# Substitutions in an antibody Fv against a MaoC-like protein

The target was a bacterial MaoC-like domain-containing protein, possibly a single domain of it, and the binder was an antibody Fv. All structures and binding effects here were computational predictions, with no experimental measurements behind them.

Target: MGRYFEEFNTGDVIESPSRVVTAEDIDTFVRLTGDNNRLHTDDAFAQSQGFPRRIAHGALVLSVATGLAWQTGILEDTTRAFRGITDWKFTLPVHPGDAIRIRGTITELKAYPRMKSGAVSIGLTVLNDAGQIVCTGSLNMLMAMRPAV

Starting Fv: VH: EVQLVESGGGLVQPGGSLRLSCVASGLNFEKSLMSWVRQAPGKGLEWVSAITIASGYTYYSDSVKGRFTISRDSSMNTLYLQMDSLRVEDTAVYFCARVATYEDGVGSDGDNPILYWGQGTLVTVSS VL: QSVVTQPPSVSAAPGQKVTISCSGGSFNFGFRGVSWYQQLPGTAPKLLIYDDNKRLSGIPDRFSGSKSGTSATLDITGLQTGDEADYYCGTFDGISYRHVFGGGTKLTVL

Here is the predicted structure of the unmutated complex.
């Protein structure tokens, strides 16, 4: 069971397991989205642009990060809505075979008692396995309040 | 306490080879972006090479590409720089460097400064 | 290769302020964090400032950094004789995984 709104505190830290981003993940994302940019599909082209190999889509990294946030367990069965994302910045490339994980910090809480819900902002830092930041941003969630007794 | 201790510098003739070592302690070496930075006598800092984590992508400045090889042995917490086909222009103090991580509290905004430096080892290339 | 430009030297009397500039040229500092390093004579560099204006723990607040457009500055106030050193700005290029340094500025305290 995930956390109800009342169980979040500003400054709480959450951490995910690591997940390897594979070449197959990238190929699947190309097929799913149609984003055929050669930076994602062609090692030789990426090398001509100064990368050692092709890179994952920024949007794939974002999508994996949201899955990692779910894997922390705090959102299970208590999420009312994923309201949005803010200030996402992509700072380092992710190559096939790189592992990523997230560290989340609860940055803002706002109660909506009439809706039996509360808004929770989660500041995410996405880290590679060398501890370098690959992207940052906020997940803005609407979480259920505890059921009345 | 973090320490980086370089060794292997010395006098070598042009065309010769030398291998530098850097033993790291007090940090998670296998999860570190490591680098070599050099400084010729009376000159500024020049980045030489970097190696990422255990999967090991390597990067080189244009001035050393094809002649130098960066590597590491995580079981020994040791970074290496194999320098082949040495030139007089390679004369410098060589610093072992470790880039800041998020866990250091320095990389939290996506900046990647060099946080830890060794004291350097002198390489002199002279006939 | 990319050029990051610093004045070769600056000087001032003890207690005064100096400003050391850093211009990125082909590196757009607006998209990259700027770091500042101090190198005392005969020693390794040490990090002072990262992400434009953040001081490393233990660095006195008389050291401060800022960035505007393609320029960055390091300000040192209350100048002390122990501040005599070479100062380097630097940045990290995430594409090539290289650090790029300015040419260095020698600070003399008179």
């Amino acid at each position: 069971m995930g956390r109800y709104f009342e169980e979040f505190n500003t400054g709480d830290v959450i951490e995910s397991p690591s997940r390897v981003v594979t070449a197959e993940d990238i190929d699947t994302f190309v097929r799913l989205t149609g984003d055929n940019n050669r930076l994602h599909t062609d090692d030789a082209f990426a090398q001509s642009q100064g990368f050692p190999r092709r890179i994952a889509h920024g949007a794939l990294v974002l999508s994996v990060a949201t899955g990692l946030a779910w894997q922390t367990g705090i959102l299970e069965d208590t999420t009312r809505a994923f309201r949005g994302i803010t200030d996402w910045k992509f700072t380092l490339p992710v190559h096939p075979g790189d592992a990523i994980r997230i560290r989340g910090t609860i940055t803002e809480l706002k109660a909506y008692p009439r809706m039996k819900s509360g808004a929770v902002s989660i500041g995410l830092t996405v880290l590679n396995d060398a501890g370098q930041i690959v992207c940052t941003g906020s997940l803005n969630m609407l979480m259920a309040m505890r059921p009345a007794v | 306490e973090v320490q980086l201790v370089e060794s292997g510098g010395g006098l070598v003739q042009p065309g010769g080879s030398l291998r530098l070592s850097c033993v790291a302690s007090g940090l998670n070496f296998e999860k570190s972006l490591m680098s070599w930075v050099r400084q010729a006598p009376g000159k500024g800092l020049e980045w030489v090479s970097a190696i990422t984590i255990a999967s090991g992508y390597t990067y080189y400045s244009d001035s050393v590409k094809g002649r130098f090889t960066i590597s590491r042995d995580s079981s020994m917490n040791t970074l290496y720089l194999q320098m082949d086909s040495l030139r007089v222009e390679d004369t410098a103090v060589y610093f072992c460097a470790r880039v800041a991580t998020y866990e250091d509290g320095v990389g939290s905004d996506g900046d990647n400064p060099i946080l830890y430096w060794g004291q350097g080892t002198l390489v002199t290339v002279s006939s | 290769q990319s050029v990051v430009t610093q004045p070769p030297s600056v000087s001032a009397a003890p207690g005064q302020k100096v400003t050391i500039s850093c211009s990125g040229g082909s590196f757009n500092f607006g998209f990259r964090g700027v770091s500042w390093y101090q190198q005392l004579p005969g020693t390794a560099p040490k990090l002072l400032i990262y992400d434009d204006n953040k001081r490393l723990s233990g660095i006195p607040d008389r050291f401060s950094g800022s960035k505007s457009g393609t320029s960055a500055t390091l300000d040192i106030t209350g100048l002390q004789t122990g501040d005599e050193a070479d100062y380097y700005c630097g940045t990290f290029d995430g594409i090539s995984y290289r650090h790029v340094f300015g040419g260095g500025t020698k600070l003399t305290v008179l």

Residues are numbered sequentially along each chain, not by an antibody scheme. The site consisted mostly of three target loops, G50–R53, F90–H95 and D129–I133, bordered by strands carrying D98, R101, R103, T125 and L127. Each trial was made on the best design so far, called the reference.

## Trial 1: light Y97D

Light Y97, in CDR-L3, was replaced with aspartate. The starting Fv could not be placed confidently on the target, so the tyrosine had no assignable contacts.

The Y97D variant was predicted to bind far more tightly, and it became the reference. D97 only grazed target P52 and H95, too little to explain such a gain.

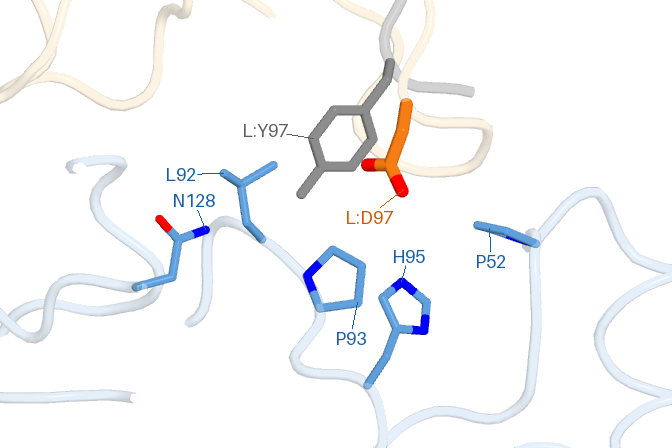
Light Y97D near target P52, P93 and H95, with the old side chain gray, the new one orange and target residues blue. Each close-up shows one of several predicted models, with close polar atoms joined by dashes; the discussion ignores those that don't recur across predictions.

## Trial 2: heavy T52I

Heavy T52, in CDR-H2, brushed target D129 and A130 before its change to isoleucine.

In the model, the variant looked like a better binder than the reference, and T52I was kept. I52 brushed the same residues, while heavy Y57 gained a hydrogen bond to target R53. The larger, nonpolar side chain may have helped indirectly, by settling the loop.

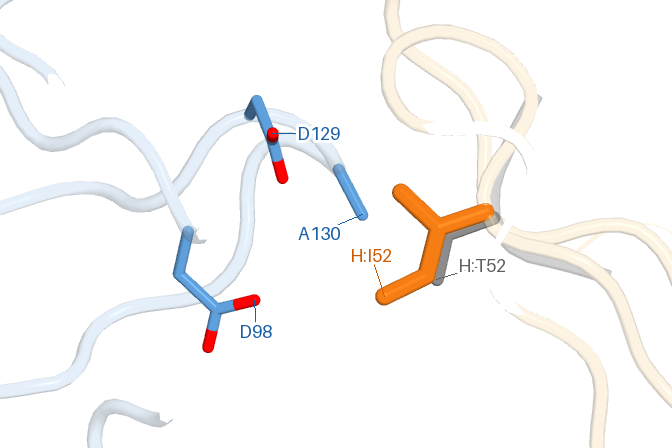
Heavy T52I beside target D98, D129 and A130.

## Trial 3: light R32Q

Light R32, in CDR-L1, hydrogen-bonded to the backbone of target T91. Glutamine removed its charge.

R32Q was predicted to make the Fv a more potent binder and was carried forward. Q32 only skimmed target T91 and L92. Heavy A100 also lost its backbone hydrogen bond to target Q132, and heavy D109 lost its salt bridge with target K89 and its packing on T91. These losses left the improvement unexplained.

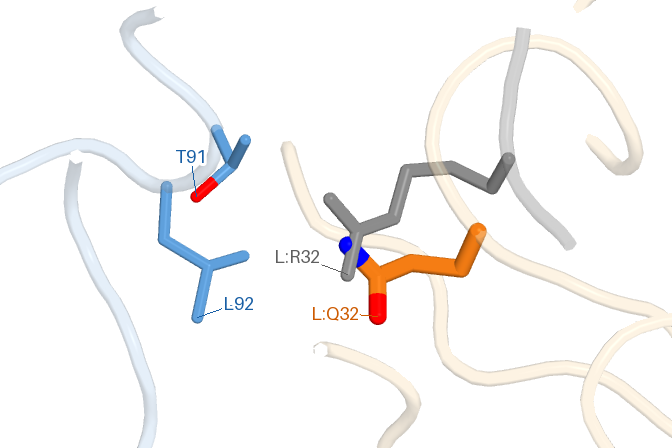
Light R32Q beside target T91 and L92.

## Trial 4: light H99N

Light H99, in CDR-L3, had no persistent contact with the target and was changed to asparagine.

Per the model, binding moved neither up nor down to any real degree, so the reference stood. N99 did not engage the target either, which probably explained the indifference.

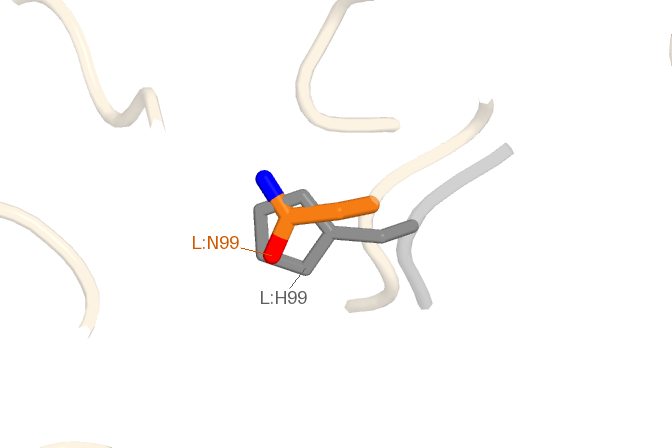
Light H99N, with no target residue close enough to draw.

## Trial 5: light D52N

Light D52, in CDR-L2, made no lasting target contact. Asparagine kept its shape but removed the charge.

The predicted effect was negligible, and D52N was dropped. N52 also stayed clear of the target, suggesting that charge here mattered little.

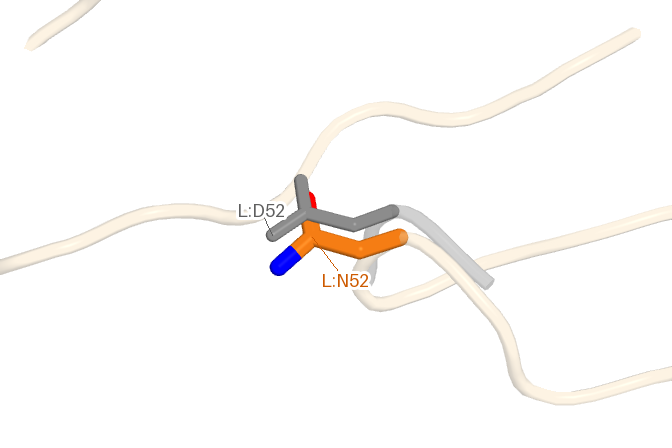
Light D52N, with no target residue in drawing range.

## Trial 6: heavy S108T

Heavy S108, in CDR-H3, lightly touched target I133. Threonine added a methyl group.

My guess from the model was that S108T left binding about unchanged, and it was not kept. T108 made the same glancing contact, so the methyl apparently found nothing useful to pack against.

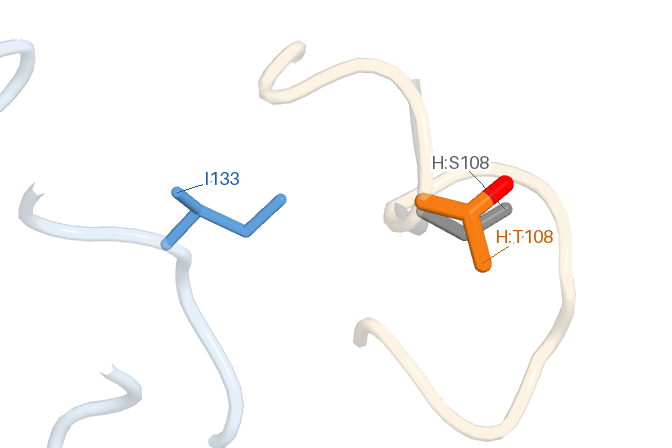
Heavy S108T near target I133.

## Trial 7: heavy Y102H, heavy S108A and light I95T

Heavy Y102, in CDR-H3, packed on target R103, T125, L127 and I133, hydrogen-bonded to R103, and made a backbone-to-backbone hydrogen bond with G131. Heavy S108 grazed target I133, and light I95, in CDR-L3, packed on target G50 and F51. They became histidine, alanine and threonine, respectively.

One would expect this variant to bind more weakly than the reference, which was retained. H102 lost the R103 hydrogen bond and the T125 packing, while A108 and T95 kept their predecessors' contacts. Heavy E103 lost a salt bridge with target R101, and heavy N112 its hydrogen bond to target Q132, although heavy K31 no longer sat near the like-charged R101. The shorter ring at 102 was a plausible cause, but the three effects could not be separated.

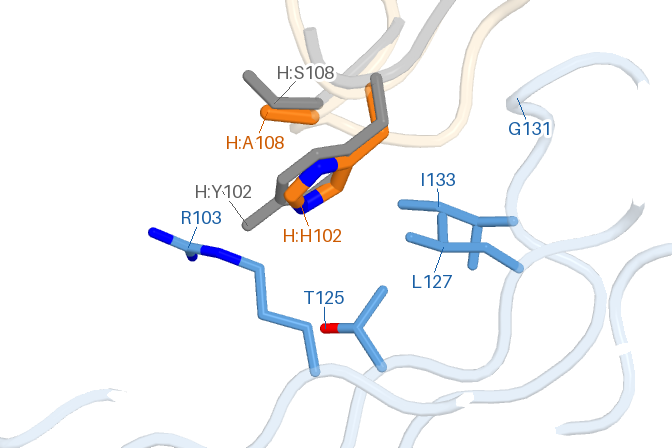
Heavy Y102H and S108A with target R103, T125, L127, G131 and I133.

## Trial 8: light D97S

Light D97, still just touching target P52 and H95, was changed to serine.

The modelled variant looked like neither a better nor a worse binder, and D97 stayed. S97 had no steady target contact, so the earlier gain at this position probably did not depend on the carboxylate.

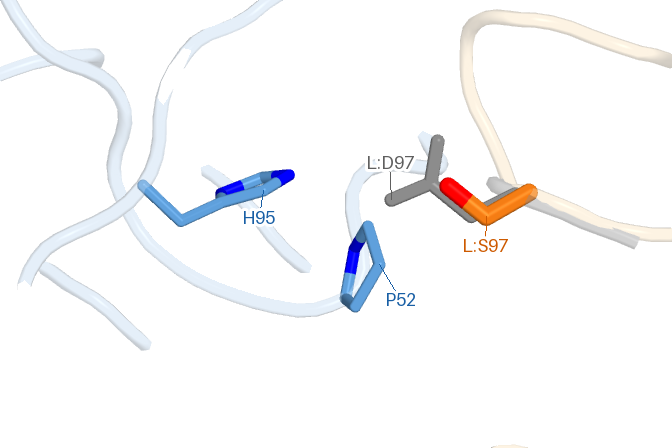
Light D97S near target P52 and H95.

## Trial 9: heavy Y57D

Heavy Y57, in CDR-H2, packed on target R53 and hydrogen-bonded to it. Aspartate put a negative charge in its place.

Y57D was predicted to render the Fv less potent at binding and was discarded. D57 formed a salt bridge with R53, but lost the packing and lay close to target D98. Repulsion from that acid and the missing ring probably outweighed the new ion pair.

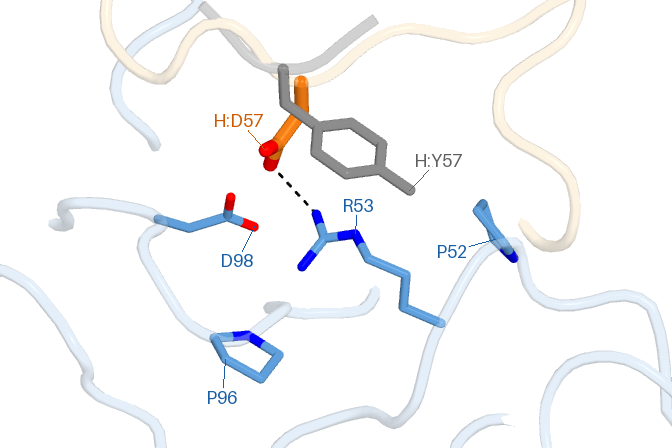
Heavy Y57D with target P52, R53, P96 and D98.

## Trial 10: heavy L33F, light G94Y and light I95V

Heavy L33, in CDR-H1, brushed target A130 and Q132. In CDR-L3, light G94 brushed target L92 and P93, and I95 packed on G50 and F51. The first two became aromatic, and the third was shortened to valine.

Computed binding moved sharply downward, and none of the three was kept. F33 packed on A130, Y94 on L92 and P93, and V95 still on G50 and F51. Heavy D109 regained packing on target T91, while heavy N112 lost its hydrogen bond to target Q132. The new rings may have disturbed the fit despite the added contact, though no single substitution could be blamed.

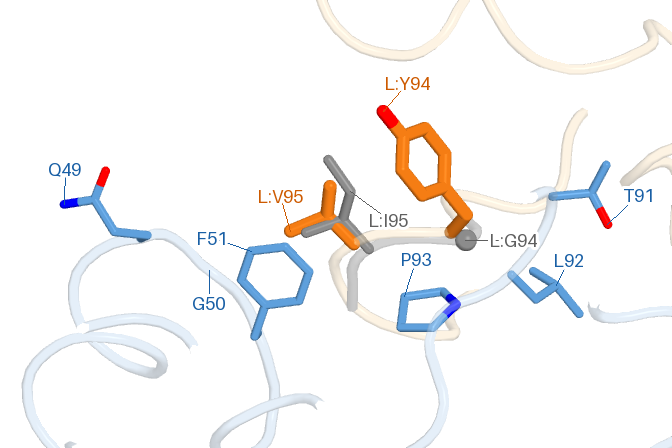
Light I95V and G94Y with target G50, F51, L92 and P93.

## Trial 11: heavy Y102S

Heavy Y102, lying across target R103, T125, L127 and I133, was cut back to serine.

The prediction was unfavorable for binding, and the tyrosine stayed. S102 kept only the backbone hydrogen bond with target G131, and heavy N112 again lost its bond to Q132. As with histidine, a shorter side chain seemed unable both to cover this largely nonpolar patch and to hydrogen-bond to R103.

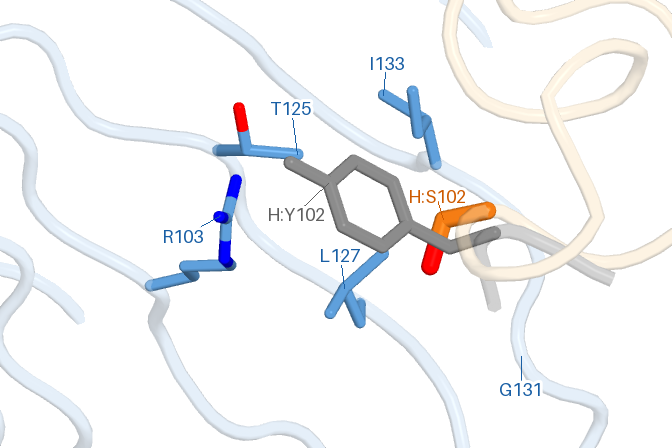
Heavy Y102S with target R103, T125, L127, G131 and I133.

## Trial 12: heavy G107F

Heavy G107, in CDR-H3, made marginal contact with target I133 and was replaced with phenylalanine.

My reading of the prediction was that G107F greatly weakened binding, so it was dropped. The variant could not be placed reliably on the target. Glycine permits backbone angles that other residues resist, and the loop may have needed that freedom or lacked room for a ring.

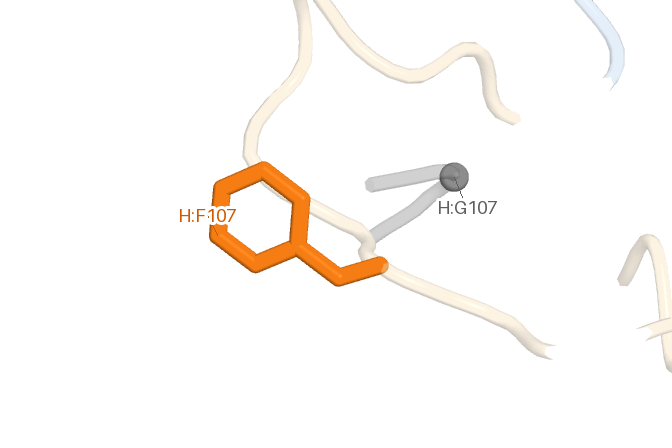
Heavy G107F laid onto the earlier design's pose, with no target residue close enough to draw.

## Trial 13: heavy I52T

Heavy I52, now grazing target D98, D129 and A130, was returned to threonine.

The variant was expected to bind more weakly than the reference, and I52 remained. T52 still brushed D129 and A130 but no longer D98. This agreed with trial 2, although such light contacts hardly explained the preference.

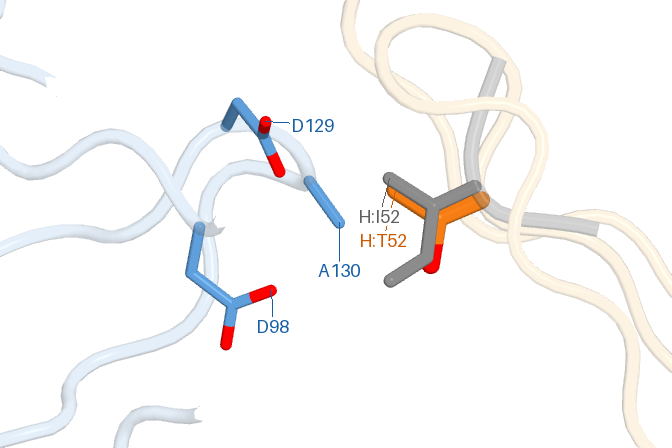
Heavy I52T beside target D98, D129 and A130.

## Trial 14: light G94A, D97Y and H99N

In CDR-L3, light G94 skimmed target L92 and P93, D97 skimmed P52 and H95, and H99 had no steady partner. They became alanine, the original tyrosine and asparagine.

This variant looked like a better binder in the model and became the reference. A94 added a light touch on target T91, and N99 remained unengaged. Y97 packed on target H95 and Q132 and hydrogen-bonded to Q132, while heavy Y59 gained a hydrogen bond to target R53. The tyrosine was a tempting explanation, but it was not isolated. Since removing it had helped in trial 1, its value probably depended on the surrounding sequence.

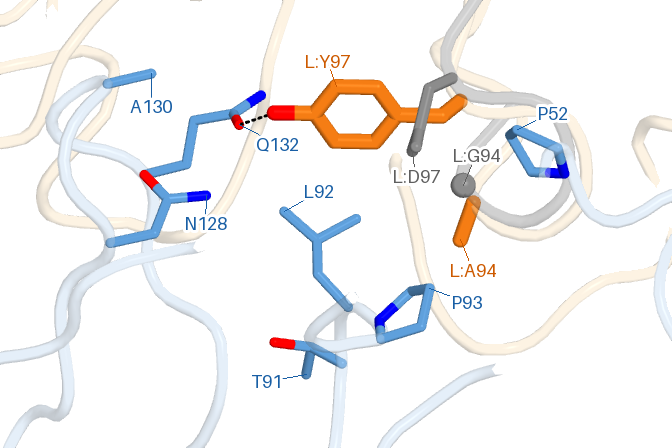
Light D97Y and G94A with target P52, T91, L92, P93 and Q132.

## Trial 15: heavy Y59F, T101R and G107I

Heavy Y59, in CDR-H2, packed on target P52 and hydrogen-bonded to R53. In CDR-H3, T101 packed on target G131 and G107 grazed I133. The substitutions removed the Y59 hydroxyl and enlarged the other two residues.

Together they were predicted to make the Fv far less potent at binding, and the reference held. No trustworthy pose emerged. Losing G107 again was suspect, but the missing hydroxyl or the long, charged R101 could also have contributed.

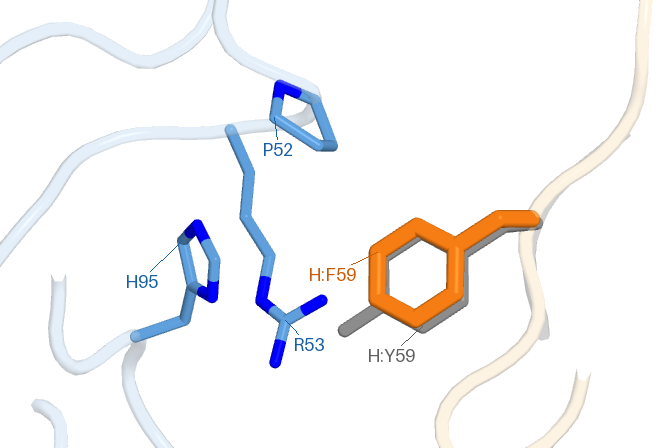
Heavy Y59F laid onto the earlier design's pose, near target P52, R53 and H95.

## Trial 16: light S96N

Light S96, in CDR-L3, lightly touched target G50 and P52 before its change to asparagine.

Per the model, binding fell steeply, and S96 was retained. N96 grazed only G50, and neighboring light Y97 lost its packing on target Q132. The larger amide may have shifted the loop.

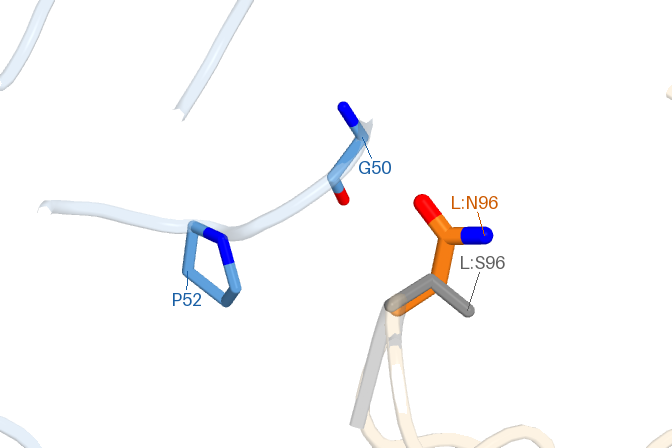
Light S96N beside target G50 and P52.

## The final design and what the target wanted

The best design came from trial 14. It differed from the start by heavy T52I and light R32Q, G94A and H99N, had a confidently modelled interface, and was predicted to bind far better.

Final Fv: VH: EVQLVESGGGLVQPGGSLRLSCVASGLNFEKSLMSWVRQAPGKGLEWVSAIIIASGYTYYSDSVKGRFTISRDSSMNTLYLQMDSLRVEDTAVYFCARVATYEDGVGSDGDNPILYWGQGTLVTVSS VL: QSVVTQPPSVSAAPGQKVTISCSGGSFNFGFQGVSWYQQLPGTAPKLLIYDDNKRLSGIPDRFSGSKSGTSATLDITGLQTGDEADYYCGTFDAISYRNVFGGGTKLTVL

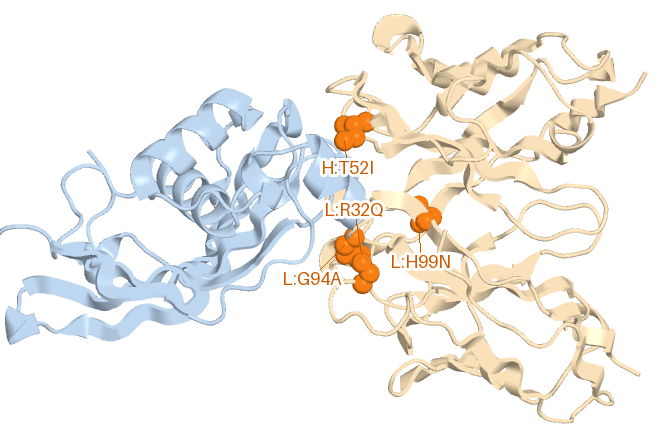
The final complex, with the target pale blue, the binder pale orange and side chains differing from the start as orange spheres.

The predictions favored tyrosines that combined packing with hydrogen bonding. The best-supported were heavy Y102, across target R103, T125, L127 and I133, and heavy Y57, against R53. Heavy Y59 on target P52 and R53 and light Y97 on H95 and Q132 played similar roles, with less direct evidence.

Nonpolar side chains covered the target loops: light I95 on G50 and F51, light F92 on L92, and heavy A54 on D129. Heavy T101 packed on target G131, and the amide of heavy N112 hydrogen-bonded to Q132. None of these was tested alone. The model also preferred isoleucine to threonine at heavy 52, and glutamine to arginine at light 32.

The predictions argued against shortening heavy Y102, putting an acid at heavy 57 near target D98, and enlarging heavy G107 or light S96. Those last two made only slight contact with the target, yet keeping them small was strongly favored.